Binding this target is a problem of mixed chemistry. The surface the binder must cover is built mainly from helices and strands, and it sets exposed leucines among charged side chains of both signs. A good partner has to cover the greasy parts without burying polar groups at a loss, and answer the charges without scattering its own where they find no mate.

The target is a class IV adenylate cyclase from Methanomicrobia, possibly one domain of it; enzymes of this kind make cyclic AMP from ATP. The binder is a nanobody, a single antibody domain that usually binds through three loops, CDR1 to CDR3. Every structure and every effect on binding described here was computed, not measured. Numbering simply runs along each chain as shown.

Target sequence: MIEVEVKARAPPDLEQRILALGASPLAVETHRDIYLNGLPCDRDFARTDEALRIRIKEQGAFLTYKGPKLDSLSKSRQEITVQVDDPSAAEALLSSLGFVRSMEVRKVRRKYRLGDLVIALDQVEGLGSFVEVEVMALPADWEGRRQEVLDLLSRLGAEEHIRASYLELMLQRKS
Starting nanobody: EVQLVESGGGLVQAGGSLRLSCVASGITISSDVMAWYRQPPGNERDWVATILSRLIFYADSVKGRFTVSRDNAKNTLYLQMNSLEPEDTATYYCWDLDNDIWGQGTLVTVSS

Backbone model:
């Protein structure tokens, strides 16, 4: 199974429109994402297309490593996640290993289910509003499923597709 | 001039079937996002199903019993309703999201 995921800028009233299509609420989550990087002369995740994050949310704190994208068409990455019970200690551990905090991203994520689609409406502090739509697809069918997601987003007025992560967007704003 | 007209409602016994039609005139609905809603007596309209291109979504309460289809040559949206239950009693409306147009509705009554 392949995860098909598309991100776009969210137009106003998007929540009303997806509810009118029959989307049902799944969760509202508040994320505080602390991103870490290696030292510039040793391991620079921006150059290697990697990410290291401590996410603090209502369900607990989670340490995630994301590897480089595996190809240019899919957003597939190796992702390794562990739950941590003390995010401050986890950060201190990583700092002792040579990682440094590079960025903090805060958002409120409202998740909805529409059929086999998961729709996330994100309000990202400092960046504005975004929508992400994801669906699992068979390898033979993923391009068709991706086009269906793109068509849905177009009908909802969310035509500005974004390949950059929120981390990348935040870093672009600071530079 | 532009309108959606539902038909095919009526009285049916529990376990029975009905097929509703929504015929569009003054607009072409072949590529539009279309939905079925229903309004039970004394209640608000509830979402039943949505069709967008090849994507079809159903409310959990009707999944497996109802089927949406579209006949582009006839400019018509269908709702095939099987295994009807008394809780399905409602006025059924079709809605064109792209044009924001509702039909006048067709009454379905399911007796026990």
């Amino acid at each position: 199974m392949i995860e098909v995921e598309v991100k776009a800028r969210a137009p106003p009233d998007l929540e009303q429109r997806i509810l009118a299509l029959g989307a049902s609420p799944l969760a509202v989550e508040t994320h505080r994402d602390i991103y870490l990087n290696g030292l510039p002369c040793d391991r620079d995740f921006a150059r290697t297309d990697e990410a290291l994050r401590i996410r603090i949310k209502e369900q607990g704190a989670f340490l995630t490593y994301k590897g480089p994208k595996l190809d240019s068409l899919s957003k597939s990455r190796q992702e390794i996640t562990v739950q941590v019970d003390d995010p401050s200690a986890a950060e201190a551990l990583l700092s002792s290993l040579g990682f440094v905090r590079s960025m903090e991203v805060r958002k409120v994520r409202r998740k909805y289910r529409l059929g086999d689609l998961v729709i996330a409406l994100d309000q990202v502090e400092g960046l504005g509003s975004f929508v992400e739509v994801e669906v699992m697809a068979l390898p033979a069918d993923w391009e068709g499923r991706r086009q269906e997601v793109l068509d849905l987003l177009s009908r909802l007025g969310a035509e500005e597709h974004i390949r950059a992560s929120y981390l990348e967007l935040m870093l672009q704003r600071k530079s | 001039e532009v309108q959606l007209v539902e038909s095919g409602g009526g009285l049916v016994q529990a376990g029975g079937s009905l097929r509703l039609s929504c015929v569009a005139s003054g607009i072409t609905i072949s590529s539009d996002v279309m939905a079925w809603y229903r309004q039970p007596p004394g209640n608000e309209r509830d979402w039943v199903a949505t069709i967008l291109s090849r994507l079809i979504f159903y409310a959990d309460s009707v999944k497996g019993r109802f089927t949406v289809s579209r006949d582009n040559a006839k400019n018509t949206l269908y709702l095939q309703m099987n295994s009807l239950e008394p809780e399905d009693t409602a006025t059924y409306y079709c809605w064109d999201l792209d044009n924001d147009i509702w039909g006048q509705g067709t009454l379905v009554t399911v007796s026990s």

On the target, the site includes Arg17, Ala20, Leu21 and Gly22 in one region, Leu114, Gly115 and Leu117 in another, and a helix bearing Glu148, Asp151, Leu152, Arg155 and Leu156. In the starting model, binder Tyr37, Trp47 and Thr50 used their side chains to hydrogen-bond to the target backbone at Ala20 or Leu21. Binder Leu52, Leu55 and Phe57, all in CDR2, covered Leu152, Glu148 and the Leu114–Leu117 strand region respectively. In CDR3, Trp95 lay against Ala20, Leu97 against Leu21, and Asp98 formed a salt bridge with Arg155. At the edge, binder Asp60 paired with target Arg113, while Lys63 placed a like charge near it. This design was the first template.

**Trial 1: I56T**

The mutation I56T replaced a nonpolar CDR2 side chain with a smaller, polar one. Ile56 had no steady contact with the target. The calculation disfavored the change, and the template stayed as it was. Thr56 made no steady contact either, so the contacts do not explain the loss.

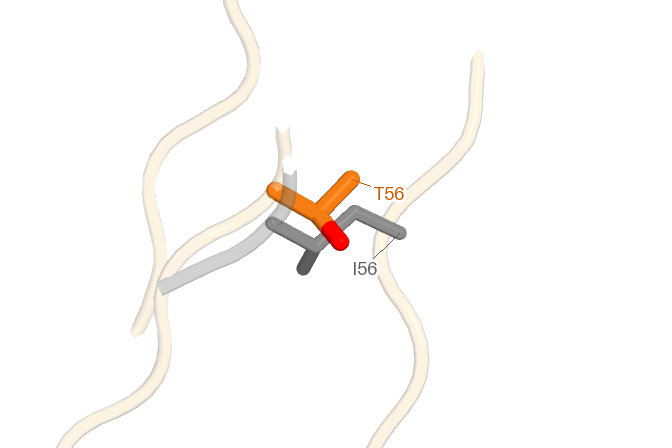
I56T, with the old side chain in gray and the new one in orange; no target residue (these are blue in the close-ups) is near enough to be drawn. Throughout, dashed lines are the polar contacts of just the one model drawn; the text counts only contacts that most of the models share.

**Trial 2: L97M**

In CDR3, L97M exchanged one nonpolar side chain for another that is longer and unbranched. Leu97 had rested against target Leu21. The mutation was predicted to improve binding, and it was carried into the template. Met97 still covered Leu21; its more flexible chain may simply have suited that nonpolar surface better.

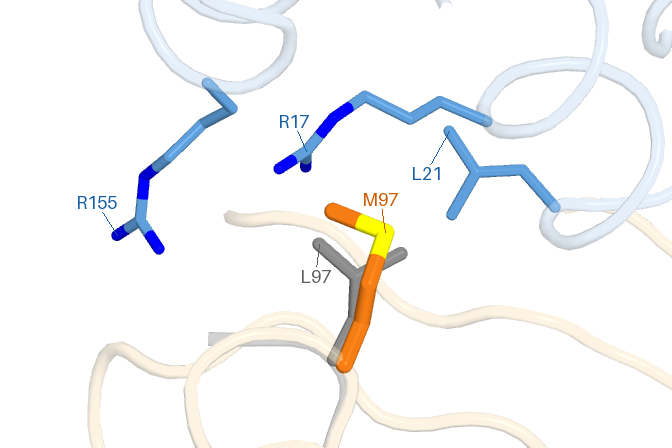
L97M in CDR3, with target residues Arg17, Leu21 and Arg155.

**Trial 3: S31W, T50V, L55K**

This trial combined S31W in CDR1 with T50V and L55K in CDR2. In the template, Ser31 made only marginal contact with target Arg155, Thr50 hydrogen-bonded to the backbone of Leu21 and lay against that residue, and Leu55 covered part of Glu148. The modelled interaction became far weaker, and the template was kept. No reliable placement of the variant emerged, so its new contacts cannot be described. One likely contributor is T50V, since valine has no hydroxyl with which to keep the hydrogen bond, but the three mutations were not separated.

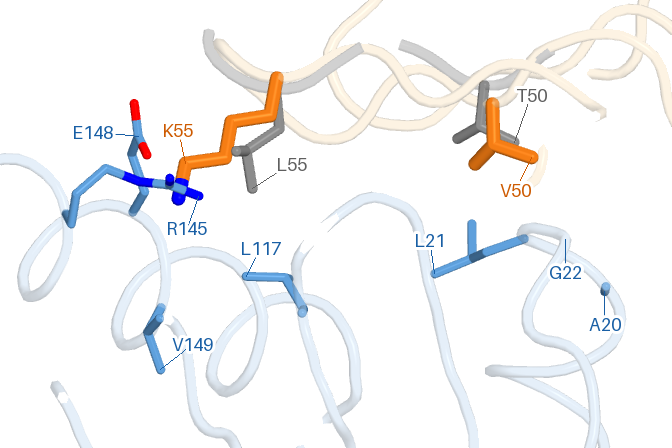
T50V and L55K laid onto the template's pose, with target residues including Leu21, Leu117, Arg145 and Glu148.

**Trial 4: L52P, R54V, L55F**

Three CDR2 positions changed together: L52P, R54V and L55F. Leu52 had packed against target Leu152 and Arg155, Arg54 had grazed Gly144, Gln147 and Glu148, and Leu55 had lain on Glu148. Binding was predicted to be strongly impaired, so none of the three was kept. The model gave no trustworthy position for the new side chains. R54V removed a positive charge from the neighborhood of Glu148, which may have contributed, though the trial cannot apportion the loss.

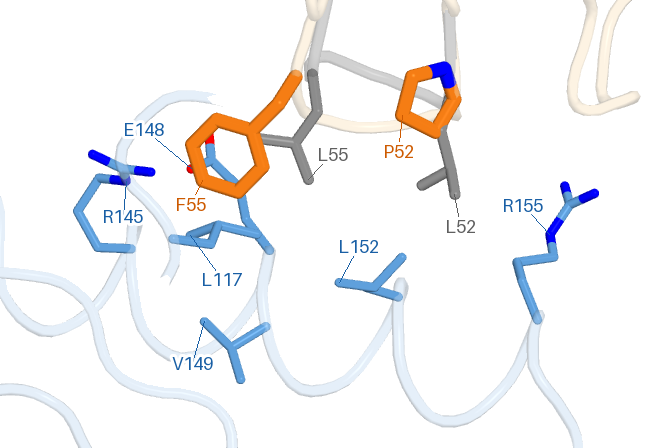
L52P and L55F laid onto the template's pose, with target residues including Leu117, Glu148, Leu152 and Arg155.

**Trial 5: S31D, D32S, F57Y**

Here S31D and D32S moved a negative charge one place along CDR1, while F57Y added a hydroxyl to an aromatic ring in CDR2. Ser31 and Asp32 had each touched target Arg155 only lightly; Phe57 had packed on Leu114, Gly115 and Leu117. The calculation strongly disfavored the set, and the template did not change. The resulting interface was too uncertain to read. The added hydroxyl of Tyr57 may have been unwelcome on a largely nonpolar patch, but the CDR1 changes came with it.

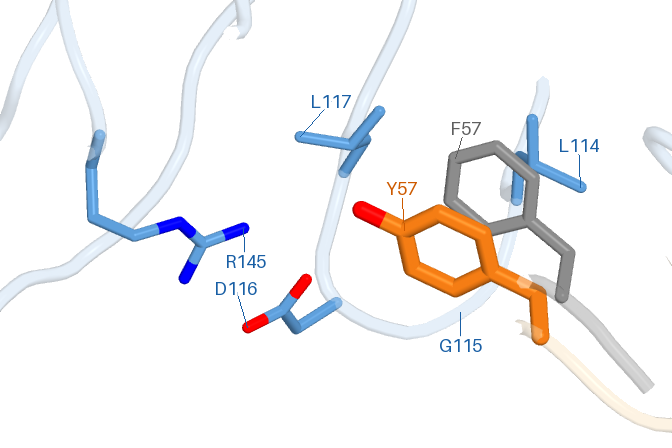
F57Y in CDR2, with target residues Leu114, Gly115, Asp116, Leu117 and Arg145.

**Trial 6: S31P, L55N**

S31P placed a proline in CDR1, and L55N put a polar amide in CDR2. The residues they replaced were Ser31, at the margin of target Arg155, and Leu55, packed on Glu148. Together they were predicted to weaken binding greatly, and the template stood. No dependable pose was available for comparison. Asn55 offers less nonpolar surface than leucine, a possible part of the cause that this pairing cannot isolate.

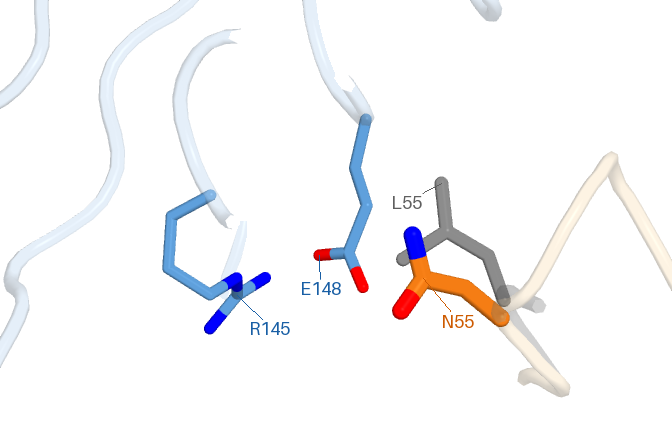
L55N laid onto the template's pose, with target residues Arg145 and Glu148.

**Trial 7: S31E, L55M, W95M**

The mutations were S31E in CDR1, L55M in CDR2 and W95M in CDR3. Ser31 had made slight contact with target Arg155, Leu55 had covered Glu148, and Trp95 had lain against Ala20. The modelled interaction weakened severely, leaving the template unchanged. Where the new side chains would sit remained unresolved. W95M gave up a large aromatic surface facing Ala20, which is a plausible cost, although its share is unknown.

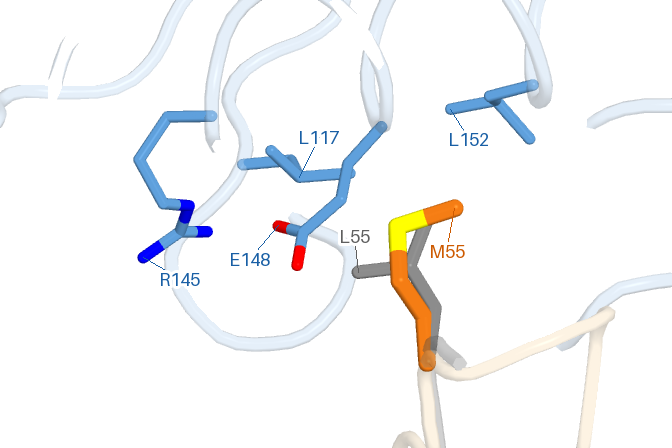
L55M in CDR2, with target residues Leu117, Arg145, Glu148 and Leu152.

**Trial 8: S31Y, R54Y, D98L**

S31Y and R54Y introduced two tyrosines, and D98L replaced an acid in CDR3 with a nonpolar residue. Ser31 and Arg54 had been peripheral, the first near target Arg155 and the second near Gly144, Gln147 and Glu148. Asp98 had held a salt bridge with Arg155. A large loss of binding was predicted, and the template was retained. The model could not place the variant with confidence. Leucine cannot replace the charge of Asp98, so the lost salt bridge probably mattered, with the tyrosines as possible accomplices.

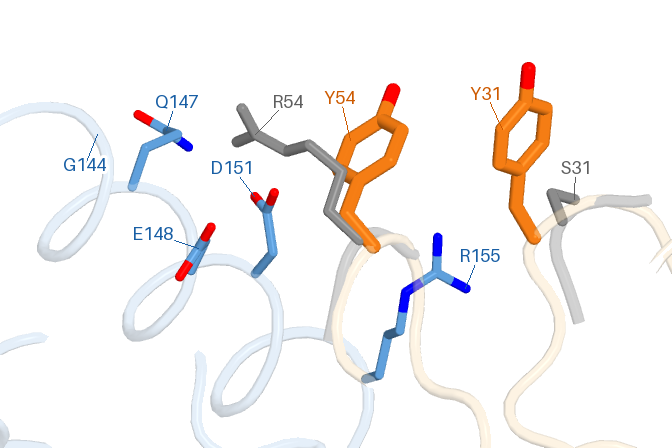
S31Y and R54Y, with target residues Gly144, Gln147, Glu148, Asp151 and Arg155.

**Trial 9: L55M, I56L, D98E**

This set kept the general character of each side chain: L55M and I56L stayed nonpolar, and D98E stayed acidic. In the template, Leu55 packed on target Glu148, Ile56 had no steady partner, and Asp98 was paired with Arg155. Even so, the calculation disfavored the combination by a wide margin, and it was not adopted. Its contacts could not be assigned reliably. Glutamate is longer than aspartate and may not have fitted the same pairing, but this is only one possibility among three changes.

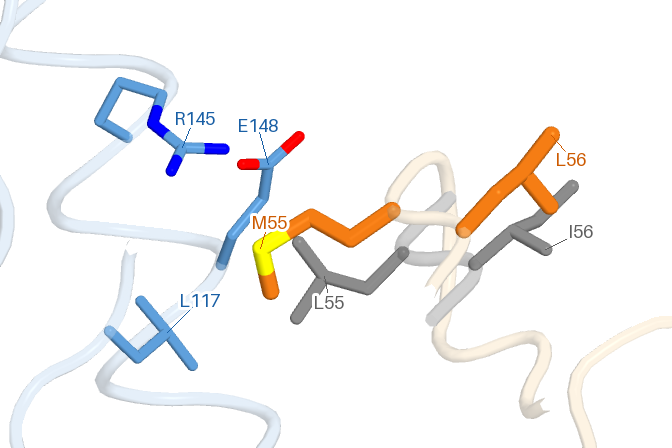
L55M and I56L in CDR2, with target residues Leu117, Arg145 and Glu148.

**Trial 10: S31D, L55Y, F57P**

S31D added an acid to CDR1, while L55Y and F57P altered CDR2. Ser31 had brushed target Arg155, Leu55 had packed on Glu148, and Phe57 had covered Leu114, Gly115 and Leu117. Binding was predicted to suffer heavily, and the template remained in place. Again there was no pose firm enough to interpret. F57P removed the aromatic ring from the strand region, a likely contributor that the trial does not isolate.

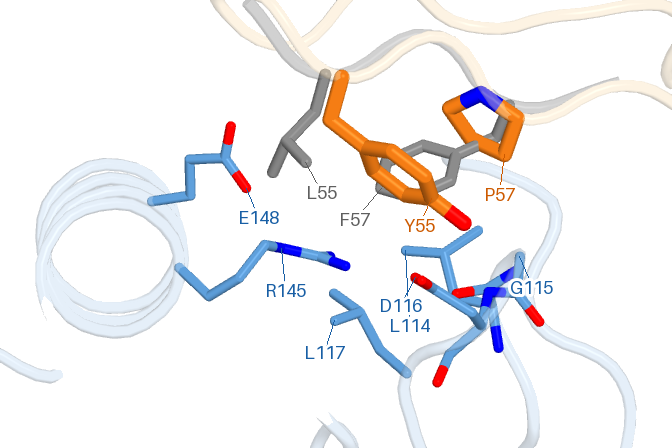
L55Y and F57P laid onto the template's pose, with target residues including Leu114, Leu117, Arg145 and Glu148.

**Trial 11: S53G, L55M**

Two CDR2 mutations were made: S53G, which removed a small polar side chain, and L55M, which kept a nonpolar one. Ser53 had only skimmed target Asp151, and Leu55 had lain on Glu148. The pair was predicted to strengthen binding, and both entered the template. Gly53 had no steady contact, Met55 still packed on Glu148, and the neighboring Leu52 lost its packing on Arg155. These contacts do not account for the gain, nor do they show which mutation produced it.

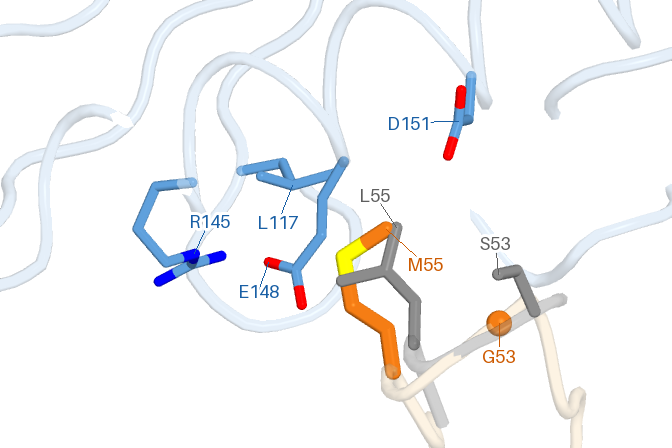
S53G and L55M in CDR2, with target residues Leu117, Arg145, Glu148 and Asp151.

**Trial 12: S31D**

S31D was tried by itself. In the current template, the backbone of Ser31 hydrogen-bonded to target Arg155. The calculation found essentially no difference, so the template kept serine. Asp31 preserved the backbone hydrogen bond, but no salt bridge appeared in the model, which may be why the added charge brought no benefit.

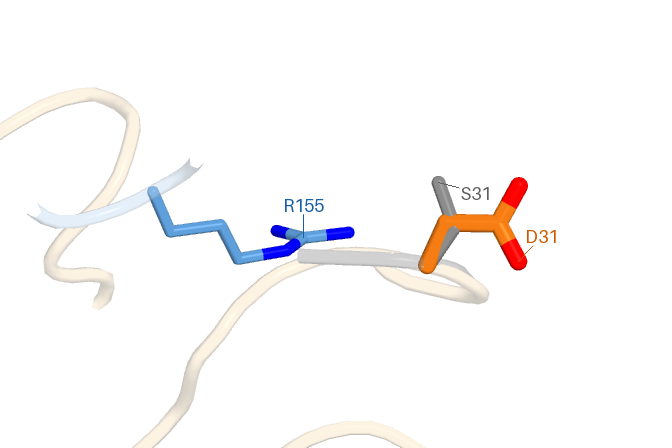
S31D in CDR1, with target residue Arg155.

**Trial 13: S31D, V33T, I56L**

S31D was now joined by V33T in CDR1 and I56L in CDR2. Ser31 had its backbone hydrogen bond to target Arg155, Val33 packed on that same arginine, and Ile56 had no steady contact. The modelled interaction became stronger, and all three mutations joined the template. Asp31 kept the backbone bond and now also formed a salt bridge with Arg155, while the one from Asp98 disappeared. Thr33 packed on Leu21 instead, and Leu56 remained without a steady partner. Elsewhere, Leu52 regained Arg155, Met55 reached Leu152, and Met97 reached Leu156. The broader nonpolar contact probably helped, but the gain belongs to the group.

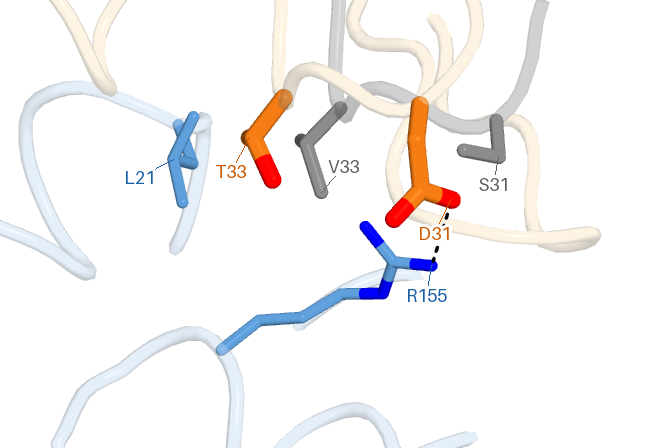
S31D and V33T in CDR1, with target residues Leu21 and Arg155.

**Trial 14: T33D, L52W**

T33D brought a negative charge into CDR1, and L52W a large aromatic side chain into CDR2. Thr33 had packed on target Leu21, and Leu52 on Leu152 and Arg155. The pair was predicted to impair binding drastically, so the template kept Thr33 and Leu52. The variant had no well-defined interface. A charge facing nonpolar Leu21 may have been costly, though the bulk of Trp52 could equally have contributed.

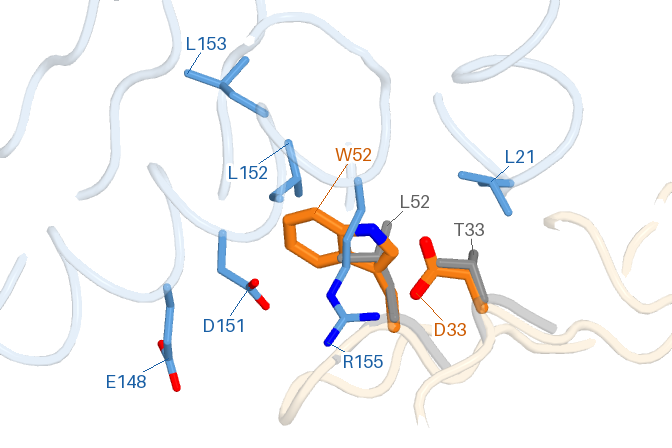
T33D and L52W laid onto the template's pose, with target residues including Leu21, Glu148, Leu152 and Arg155.

**Trial 15: L52Y, G53S**

L52Y replaced leucine with a larger aromatic residue bearing a hydroxyl, and G53S restored the serine of the starting design. Leu52 had covered target Leu152 and Arg155; Gly53 had come only marginally close to Asp151 and Arg155. The calculation turned sharply against the pair, and neither was carried forward. The placement was again unreliable. Tyr52 may have been too large or too polar for the space leucine had filled, but the effect of Ser53 was not separated.

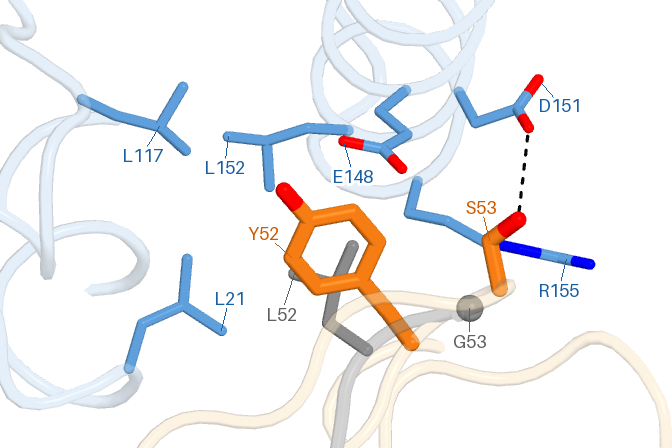
L52Y and G53S in CDR2, with target residues including Leu117, Asp151, Leu152 and Arg155.

**Trial 16: F57L**

F57L, made alone, kept a nonpolar side chain but removed the aromatic ring. Phe57 had packed on target Leu114, Gly115 and Leu117. The predicted loss of binding was large, and the template retained phenylalanine. No confident set of contacts replaced the old one. Because nothing else had changed, the loss can be assigned to this position; the ring's broad surface seems to matter beyond its nonpolar character.

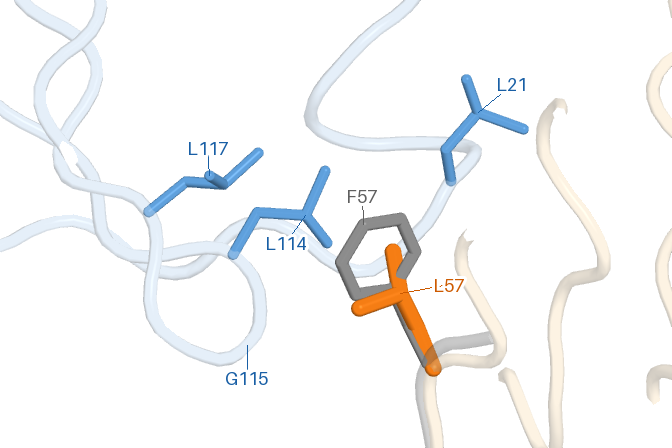
F57L laid onto the template's pose, with target residues Leu21, Leu114, Gly115 and Leu117.

**The final design**

The last template was the best design overall. It carried S31D, V33T, S53G, L55M, I56L and L97M, and its predicted binding was far stronger than that of the starting nanobody.

Final nanobody: EVQLVESGGGLVQAGGSLRLSCVASGITISDDTMAWYRQPPGNERDWVATILGRMLFYADSVKGRFTVSRDNAKNTLYLQMNSLEPEDTATYYCWDMDNDIWGQGTLVTVSS

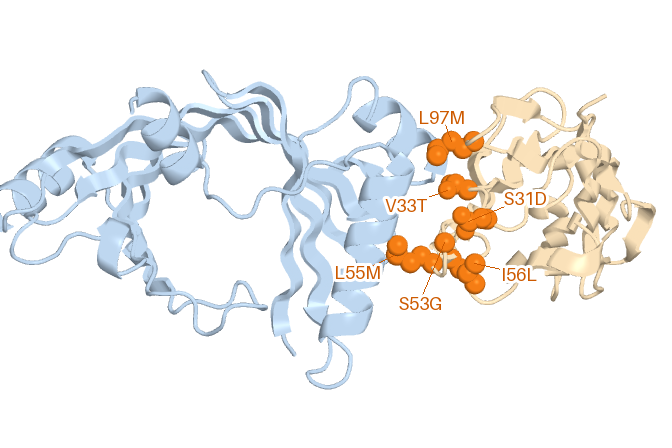
The whole final complex, with the target in pale blue, the binder in pale orange, and the side chains that differ from the start shown as orange spheres.

**What this target wants from a binder**

The predictions favor a nonpolar core with a few well-placed polar contacts. The clearest single lesson is at position 57, where phenylalanine should cover target Leu114, Gly115 and Leu117: leucine alone caused a large predicted loss, and tyrosine and proline appeared only in sets that fared badly. At position 97, methionine was favored over leucine in a direct comparison, and in the final model it covers Leu21 and Leu156.

Position 52 seems to call for leucine against Leu152 and Arg155, since proline, tryptophan and tyrosine all occurred in failing combinations. Position 55 suits a flexible nonpolar side chain. Methionine was part of one improvement, but also of two sets that did poorly, so its neighbors matter. Trp95 against Ala20 is worth keeping, though its replacement was never tested alone.

Target Arg155 invites an acid, yet S31D was neutral by itself and took part in a gain only alongside V33T and I56L. Asp98 paired with Arg155 in earlier models but not in the final one, and its replacements were tested only in groups, so its present value is uncertain. Thr33 is compatible with Leu21; an acid there is a doubtful choice.

The side-chain hydrogen bonds from Tyr37, Trp47 and Thr50 to the target backbone at Ala20 and Leu21 persist in the final model and are sensible to preserve, although Tyr37 and Trp47 were never varied. Position 56 is a reminder that contacts are not everything: threonine was disfavored there without any steady contact being lost. What to avoid, on these predictions, is trimming the aromatic cover at 57, and, with less certainty, placing bulk at 52 or polar groups on the leucine patches.